The target was a fibronectin type-III domain-containing protein from Flavobacteriaceae.

Target sequence: MKRWILCLSLLCFSCDDITEVEDISEETLVVLAPVNDAVVITNNLTFTWEGVEAAETYHLQIATPNFASAVQIVKDTTLNTTSFATTLNNNSYQWRVRAEKSGYHTTYTTQNFRVEE

Starting antibody Fv, numbered sequentially along each chain: VH: DVQLQESGPSLVKPSQTLSLTCSVTGDSVKRRMWSWIRKFPGNRLEYMGYVDGDDETTYNPSLKSRISITRDTSKNQYYLDLNSVTTEDTATYYCANKSGEYWGQGTLVTVSA VL: DIVLTQSPATLSVTPGNSVSLSCRASQSVSNILHWYQQKSHESPRLLIKFASESMSGIPSRFSGSGSGTDFTLSINSVETEDFGMYFCQQDDNSPYTFGGGTKLEIK

Predicted complex (target, then binder):
């Protein structure tokens, strides 16, 4: 049989690559700071994480004392950067962040921390 | 090409539950984040809340005791339930993805005795 | 709640002229502010995200600027299809909120 059948198959697969939005749901977001169980000695904090290559935005939340038993969701923001600065009172907190693209998202990466200025 | 379509009653009596369906085509409801937004008479828009791919919800606190947003991944649909409605809940209801790229056409719901 | 105050409430403009629409936030939202257009009997259309990032397919005459509390949507050389409502929206903090809107109408 002729080699043309292999060429047609390759062309079909190449055409299909153009139309799909990348699904980032299996990517893992890596947090840089504050790390889990950090004790932060200033009220001015910067939260940082590594970018996820295909991400368009990040969703960041901060809860006190944690998300499971939250007295307050202190921050609930959608960002197009990989860092976030805010001022927090002395307390125990949990923060989490995930990458998002066209409605797909990673799981949240979650850290505990405390502020003791 | 993602398309959203609202469906449900156009008239609801006070104190009843308003229930709407958003049917999604061209994408999977299980992998995106989906919201409900309403537009009152006088052009005021209110973000009601959203549900994510893990079924975690974020609701407008003004609605938190009355609102529920749920999904059915087998039907590729998500839902709004709003309990104990009053005439002040009369609005055009939109489904949309959380980032606001895709919107349904909207459905007018009138709350009247 | 973060209140977004849009001004003016109504802009009457002759096609071909340029306009600026204002959105002011009650507290800083950084650049986390988006602009929507809604024409009569249509759904909202996202024009600009993150204060200044134009969505694909949006005419180049639309542009956004600002950060913090003061934001502007500019329309250079208004066309007849541009008439309708314009809303700003923030998703910097819950609840996410919209401005009261600016109606752009023909003069």
């Amino acid at each position: 049989m002729k080699r043309w059948i292999l060429c047609l198959s390759l062309l079909c697969f190449s055409c299909d690559d153009i139309t799909e939005v990348e699904d980032i749901s299996e990517e893992t977001l890596v947090v840089l700071a504050p790390v889990n169980d950090a004790v932060v000695i200033t009220n001015n904090l910067t939260f940082t994480w590594e970018g996820v290559e295909a991400a368009e935005t990040y969703h960041l939340q901060i809860a006190t004392p944690n998300f499971a038993s939250a007295v307050q969701i202190v921050k609930d923001t959608t960002l197009n950067t990989t860092s976030f600065a805010t001022t927090l009172n002395n307390n125990s907190y949990q923060w989490r962040v995930r990458a998002e693209k066209s409605g797909y998202h990673t799981t949240y990466t979650t850290q505990n921390f405390r502020v003791e200025e | 090409d993602v398309q959203l379509q609202e469906s449900g009653p156009s008239l609801v009596k006070p104190s009843q539950t308003l229930s709407l369906t958003c049917s999604v085509t061209g994408d999977s409801v299980k992998r995106r984040m989906w919201s409900w937004i309403r537009k009152f008479p006088g052009n005021r828009l209110e973000y009601m809340g959203y549900v994510d791919g893990d079924d975690e919800t974020t609701y407008n606190p003004s609605l938190k005791s009355r609102i529920s947003i749920t999904r059915d991944t087998s039907k590729n649909q998500y839902y709004l339930d709003l309990n104990s409605v009053t005439t002040e809940d009369t609005a055009t209801y939109y489904c949309a993805n959380k980032s606001g790229e895709y919107w349904g056409q909207g459905t007018l719901v009138t709350v009247s005795a | 709640d973060i209140v977004l105050t849009q001004s003016p409430a109504t802009l009457s403009v002759t096609p071909g002229n340029s306009v600026s629409l204002s959105c002011r936030a009650s507290q800083s939202v950084s650049n986390i502010l988006h602009w929507y257009q809604q024409k009569s009997h249509e759904s909202p259309r996202l024009l600009i995200k993150f204060a200044s990032e134009s969505m694909s397919g949006i005419p180049s005459r639309f542009s956004g600027s600002g950060s913090g509390t003061d934001f502007t949507l500019s329309i250079n050389s208004v066309e007849t299809e541009d008439f309708g409502m314009y809303f700003c929206q923030q998703d910097d903090n819950s609840p996410y909120t919209f401005g009261g809107g600016t109606k752009l109408e023909i003069k």

All structures and binding effects here were computed, and only experiments could confirm them.

Design 1 combined H:R32E in heavy-chain CDR-H1 with L:N31T in light-chain CDR-L1 (target residues carry no prefix). H:Arg32 had hydrogen-bonded to the Ser102 backbone and rested against Gly103, while L:Asn31 had only grazed Asn80. The pair was predicted to diminish binding relative to the start, which remained the current lead. No reliable pose emerged, so contacts could not explain the result.

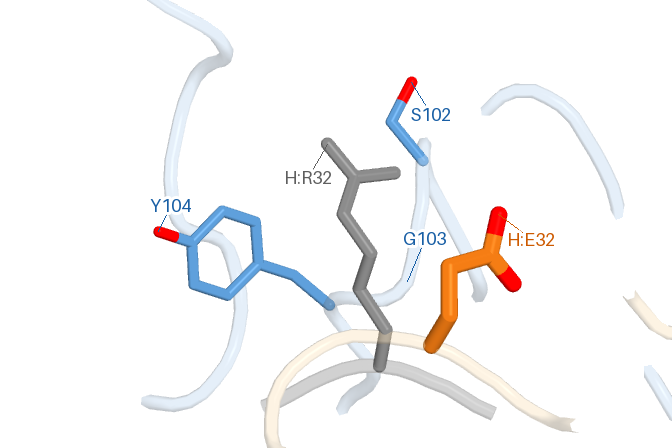
H:R32E near Ser102, Gly103 and Tyr104, with the old side chain gray, the new one orange and target residues blue. In every panel, a dashed line is a polar contact in that particular model; a bond that most other predictions lack is treated as absent in the text.

Design 2 made H:D52P in CDR-H2 and L:N93T in CDR-L3. H:Asp52 had formed a salt bridge with Arg98, and L:Asn93 a hydrogen bond to the Asp76 backbone. It was far inferior by the score. The complex could not be modelled confidently, but proline cannot keep the charge pair and may have strained the loop.

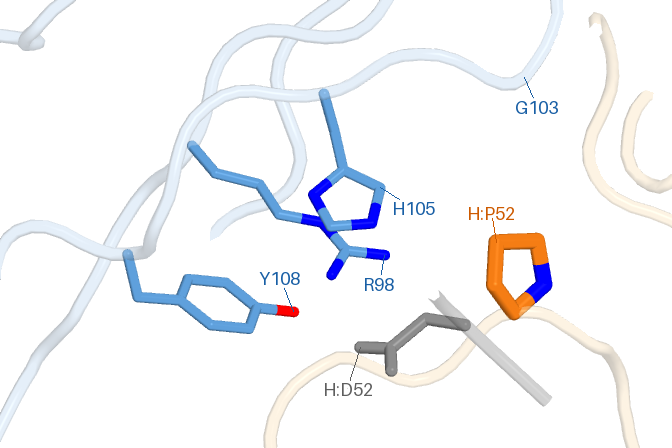
H:D52P beside target Arg98, His105 and Tyr108.

Design 3 paired H:D52G, at the partner of Arg98, with H:E101Y in CDR-H3, where H:Glu101 had sat near the like-charged target Glu56. These edits were predicted to diminish binding. The pose was uncertain; possibly any relief of repulsion was outweighed by losing the salt bridge.

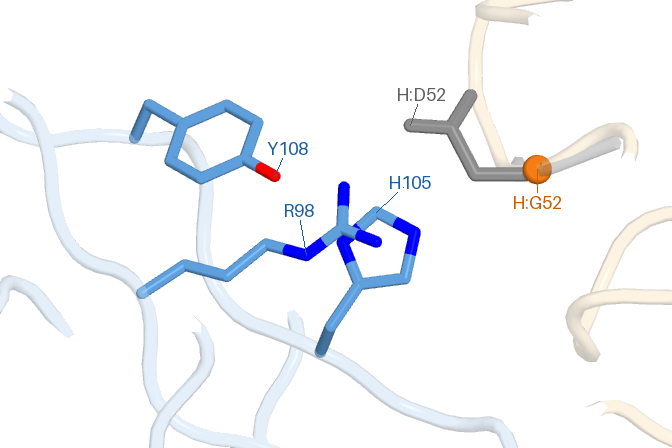
H:D52G with target Arg98, His105 and Tyr108.

Design 4 replaced the same two acids, near target Arg98 and Glu56, through H:D52W and H:E101T. By the score it was far inferior to the current lead, still the starting antibody. Again no dependable pose was found. Tryptophan may have added crowding to the loss of charge.

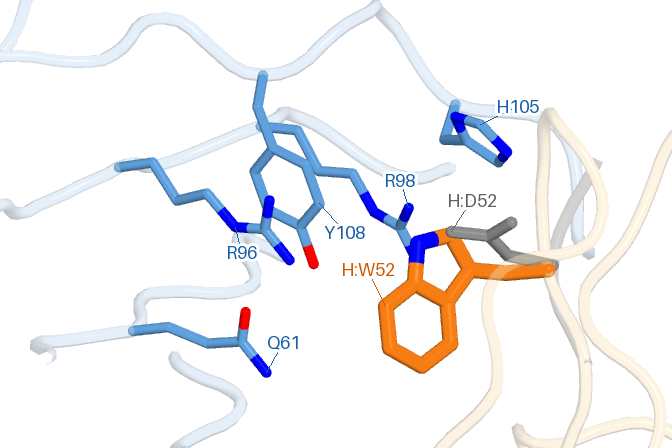
H:D52W laid onto the earlier pose, among target Gln61, Arg96, Arg98 and His105.

Design 5 introduced H:T58S in CDR-H2 and L:D92E in CDR-L3. H:Thr58 had brushed Gln61 and Asp76, while L:Asp92 had a salt bridge with Lys75 and hydrogen bonds to Thr77. The edits were predicted to boost binding greatly, and this became the current lead. L:Glu92 lacked the salt bridge but still bonded to Thr77 and added a backbone-to-backbone hydrogen bond with Thr78. H:Ser58 made no lasting contact. Elsewhere, H:Arg32 gained a bond to Tyr104 and H:Tyr50 lost one to His59. The interface may have settled better overall, though neither edit could be credited alone.

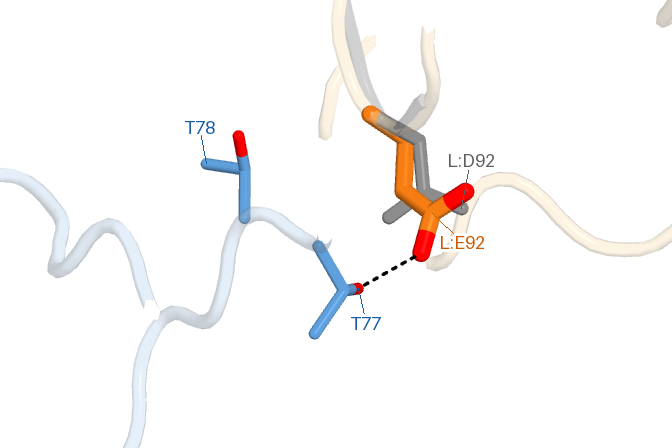
L:D92E by target Thr77 and Thr78, with the old binder laid onto the new pose.

Design 6 added H:R31L in CDR-H1 and L:S94R in CDR-L3. H:Arg31 had formed a salt bridge with Asp23 and lain against Ser25 and Tyr104; L:Ser94 had scarcely reached Asp76. The result was inferior by the score. H:Leu31 kept only the Tyr104 contact, while L:Arg94 gained a salt bridge with Asp76 and a hydrogen bond to His59. Those gains perhaps failed to repay the loss of H:Arg31.

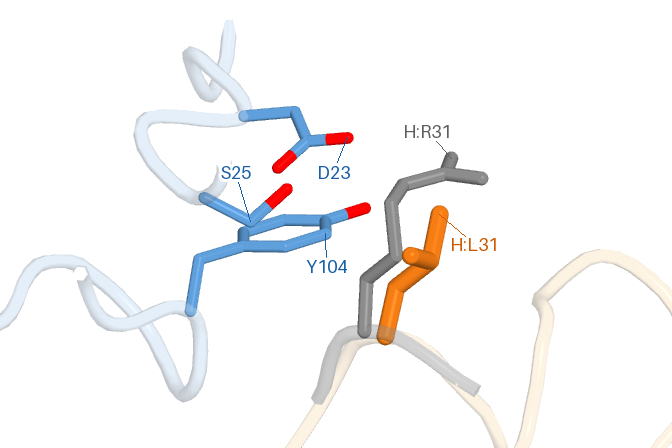
H:R31L near target Asp23, Ser25 and Tyr104.

Design 7 changed the same arginine with H:R31S, alongside L:F50K in CDR-L2, where L:Phe50 had packed against target Glu56 and Thr57. Binding was predicted to diminish. H:Ser31 retained only Tyr104, and L:Lys50 touched Thr57 and hydrogen-bonded to Asn80 and the Glu56 backbone. The new polar bonds apparently did not make up for a salt bridge and an aromatic ring.

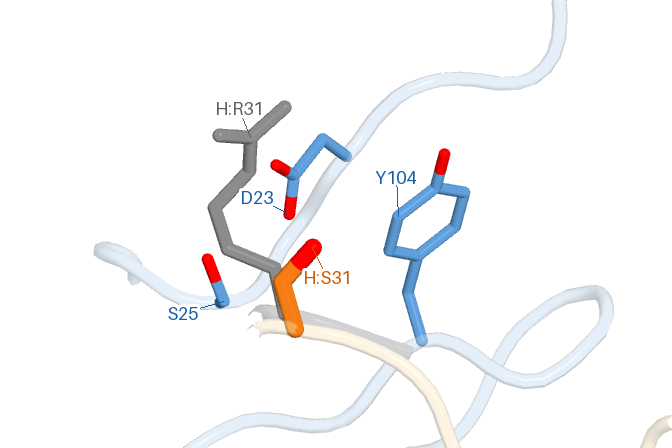
H:R31S with target Asp23, Ser25 and Tyr104.

Design 8 carried H:S99Y in CDR-H3 and L:S94Y. H:Ser99 had hydrogen-bonded to the backbone of Ser102 and Gly103, while L:Ser94 lay at the edge of Asp76. It scored as inferior to the current lead. In a shifted pose, H:Tyr99 bonded to Thr57 and Glu100, and L:Tyr94 gained nothing. H:Arg32 and H:Met33 lost their bonds to Tyr104 and Gly103, suggesting that the added bulk disturbed the fit against that target loop.

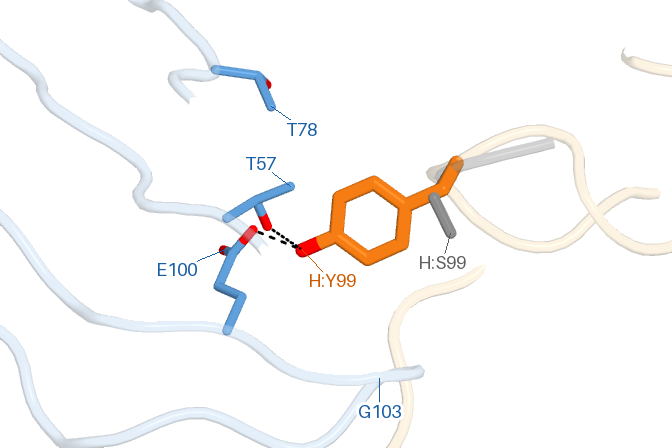
H:S99Y among target Thr57, Thr78, Glu100 and Gly103, with the old binder laid onto the new pose.

Design 9 joined H:G53S in CDR-H2 to L:D91H in CDR-L3. Both old residues had hydrogen-bonded through their backbones, H:Gly53 to His105 and L:Asp91 to Thr78. Superior by the score, it became the current lead. The pose moved, with H:Ser53 bonding to His105 and the L:His91 backbone to Thr77. H:Tyr50 gained bonds to Gln61 and Asp76, H:Met33 traded Glu100 for His59, and H:Arg32 left Tyr104. Closer engagement of the target's strands may have supplied the benefit, but the edits were not tested apart.

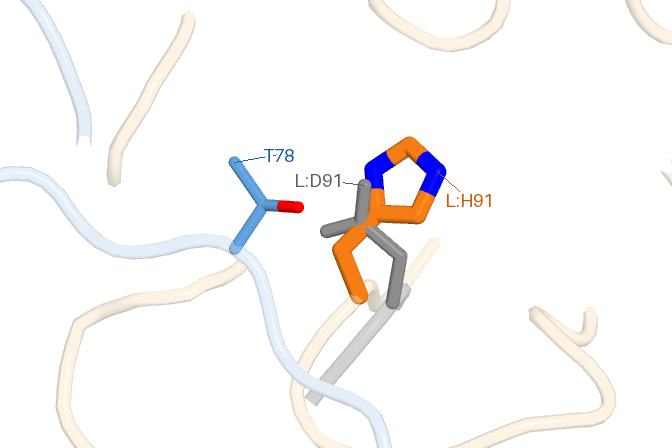
L:D91H beside target Thr78, with the old binder laid onto the new pose.

Design 10 tried L:S30L in CDR-L1 with L:S94N. L:Ser30 had no consistent partner, and L:Ser94 still only skimmed Asp76. The pair was predicted to boost binding and was carried into the current lead. L:Leu30 packed against Phe84, whereas L:Asn94 remained marginal. The new hydrophobic contact seemed the likelier cause, since leucine can shield an aromatic ring from water, though no design isolated it.

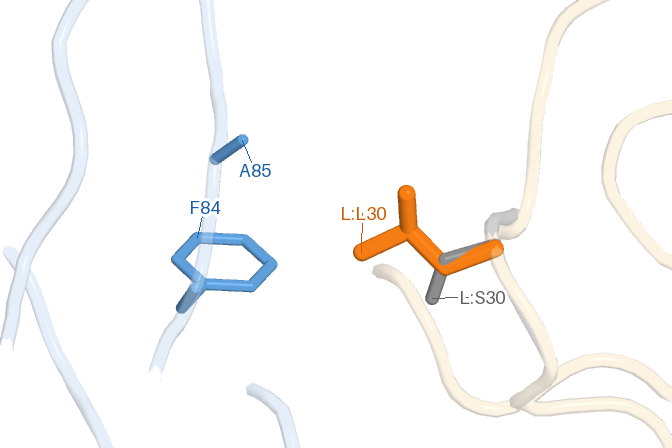
L:S30L next to target Phe84 and Ala85.

Design 11 made H:S58N and L:E92G. In the current lead, H:Ser58 hydrogen-bonded to Asp76, while L:Glu92 formed a salt bridge with Lys75, leaned on Phe84 and bonded to Thr77 through its backbone. The edits were predicted to diminish binding sharply. H:Asn58 kept the Asp76 bond, but L:Gly92 made only a backbone bond with Thr78, and the pose shifted. Losing glutamate's charge and packing was the probable cost, perhaps compounded by glycine's flexibility.

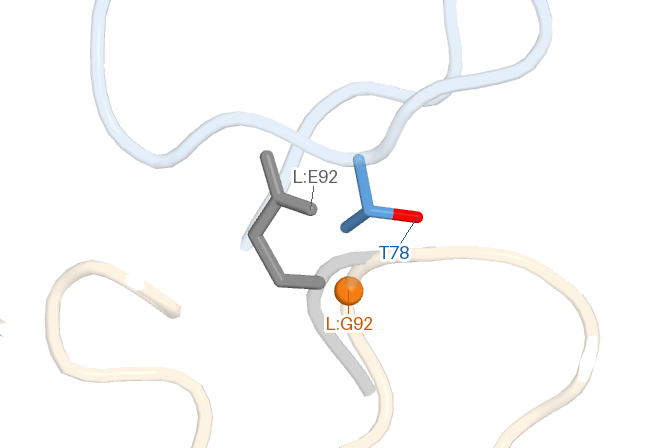
L:E92G by target Thr78, with the old binder laid onto the new pose.

Design 12 combined H:Y50F in CDR-H2 with L:N94H. H:Tyr50 had hydrogen-bonded to His59, Gln61 and Asp76, and L:Asn94 had hardly met Asp76. This design was inferior by the score. H:Phe50 merely packed against His59, which H:Met33 no longer touched. L:His94 bonded to the Ile73 backbone and contacted Ile73 and Asp76. On this polar patch, the tyrosine hydroxyl was probably worth more than those additions.

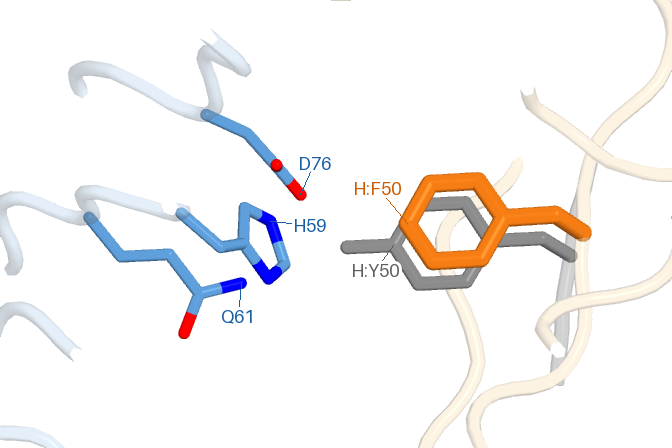
H:Y50F facing target His59, Gln61 and Asp76.

Design 13 introduced L:I32V in CDR-L1 and L:F50H. L:Ile32 had rested on Leu79, and L:Phe50 had covered Thr57, Thr78, Leu79 and Asn80. Predicted binding diminished greatly. The antibody shifted, leaving L:Val32 against Thr78 and L:His50 against target Glu56 and Thr57. Neither reached Leu79, suggesting that a shorter side chain and a more polar ring suited this hydrophobic spot poorly.

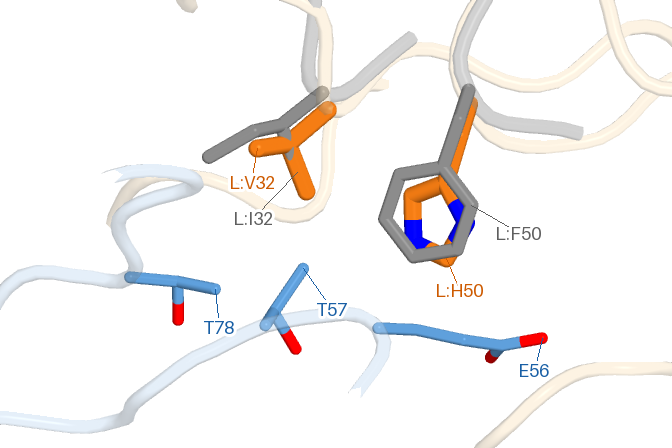
L:F50H and L:I32V near target Glu56, Thr57 and Thr78, with the old binder laid onto the new pose.

Design 14 paired H:D52S with H:K98E in CDR-H3. H:Asp52 had held its salt bridge with target Arg98, and H:Lys98 had hydrogen-bonded to Thr78. The score placed it far inferior to the current lead. In an altered pose, H:Ser52 touched His105 and H:Glu98 found no stable partner. The missing salt bridge likely mattered, and the new acid may have been repelled by Glu100, which had paired with H:Lys98 at the start.

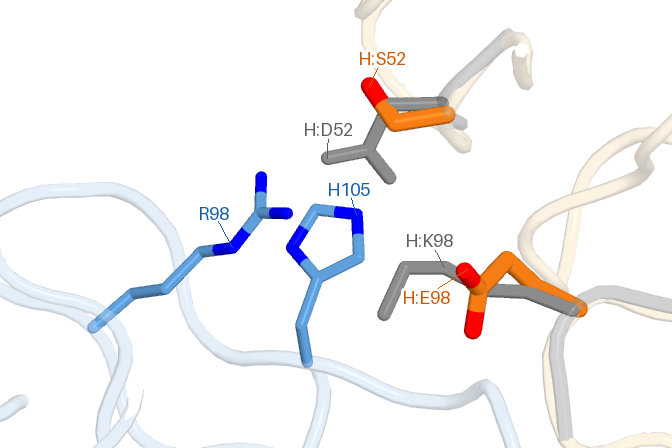
H:D52S and H:K98E with target Arg98 and His105, the old binder laid onto the new pose.

Design 15 placed H:S53L and H:S58Y in CDR-H2, where the serines had hydrogen-bonded to His105 and Asp76, respectively. The changes were predicted to diminish binding. H:Leu53 lay against Tyr104 and His105, while H:Tyr58 met His59 and bonded to Tyr108. Both serine bonds disappeared and the CDR-H1 contacts rearranged, so small polar residues seemed to fit better here.

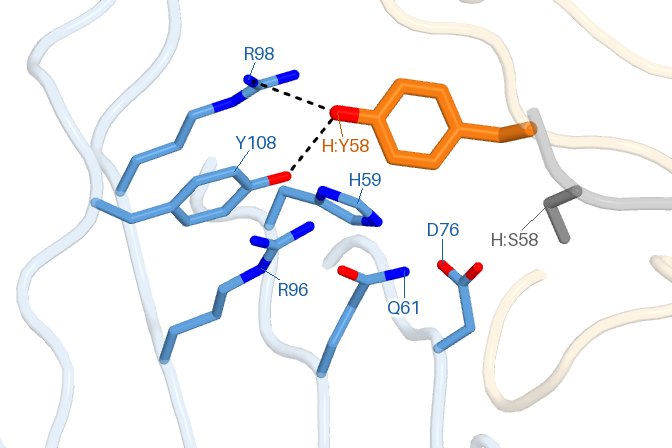
H:S58Y among target His59, Gln61, Asp76 and Tyr108.

Design 16 combined H:R31S with L:L30K. H:Arg31 had packed against Gly103 and Tyr104 and hydrogen-bonded to the latter; L:Leu30 had sat on Phe84. The design was far inferior by the score. L:Lys30 still touched Phe84 and added a bond to the Ala85 backbone, but H:Ser31 only brushed Gly103 and His105, and H:Arg32 lost Ser102. A looser hold on that loop was a plausible cause, although placing a charge beside Phe84 may also have contributed.

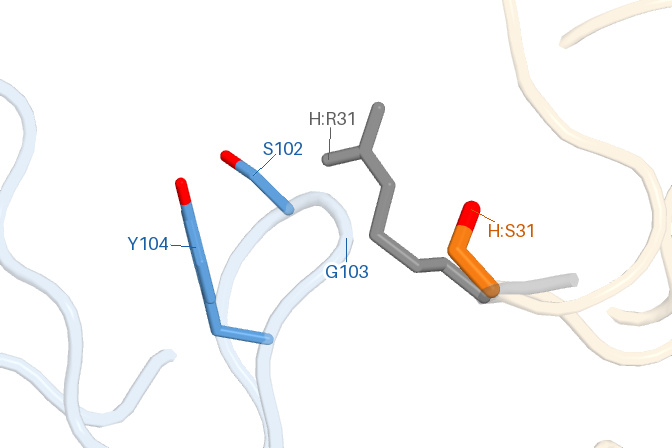
H:R31S near target Ser102, Gly103 and Tyr104.

Design 10 was the best overall, carrying H:G53S, H:T58S, L:S30L, L:D91H, L:D92E and L:S94N. It was far superior to the start by the score, and its interface was predicted with confidence.

Final sequence: VH: DVQLQESGPSLVKPSQTLSLTCSVTGDSVKRRMWSWIRKFPGNRLEYMGYVDSDDETSYNPSLKSRISITRDTSKNQYYLDLNSVTTEDTATYYCANKSGEYWGQGTLVTVSA VL: DIVLTQSPATLSVTPGNSVSLSCRASQSVLNILHWYQQKSHESPRLLIKFASESMSGIPSRFSGSGSGTDFTLSINSVETEDFGMYFCQQHENNPYTFGGGTKLEIK

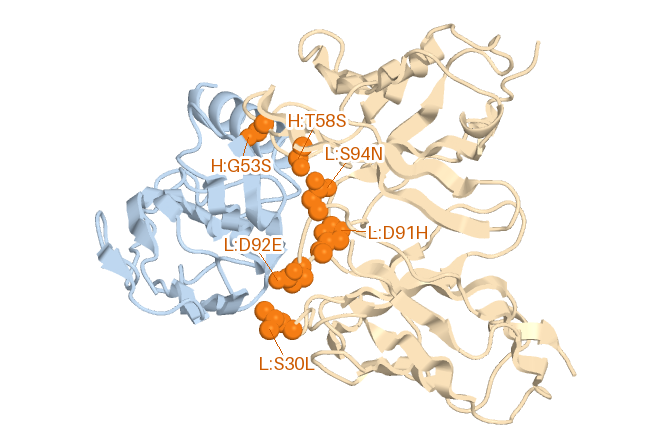
The final complex, with the target pale blue, the binder pale orange and side chains that differ from the start as orange spheres.

Overall, the predictions favored a binder that met the target's strand from Lys75 to Leu79 with matching chemistry: glutamate at L:92 for Lys75, hydroxyls at H:Tyr50 and H:Ser58 for Asp76, H:Lys98 for Thr78, and hydrophobic L:Ile32 and L:Phe50 over Leu79. L:His91, L:Asn93 and L:Tyr96 added hydrogen bonds along this strand, with L:Asn31 and L:Glu53 reaching Asn80 and L:Leu30 covering Phe84. Elsewhere, the favored design set the acids H:Asp52 and H:Glu56 opposite target Arg98 and Arg96, the long H:Arg31 against Tyr104, and the small H:Ser53 at His105.

The predictions disfavored replacing H:Asp52 or H:Arg31, reversing the charge at H:32 or H:98, removing the H:Tyr50 hydroxyl or the L:92 side chain, making L:30 or L:50 polar, and adding bulk at H:53, H:58 or H:99. New contacts often failed to compensate for lost ones. Because every design changed two residues together, each single-position preference remained an inference.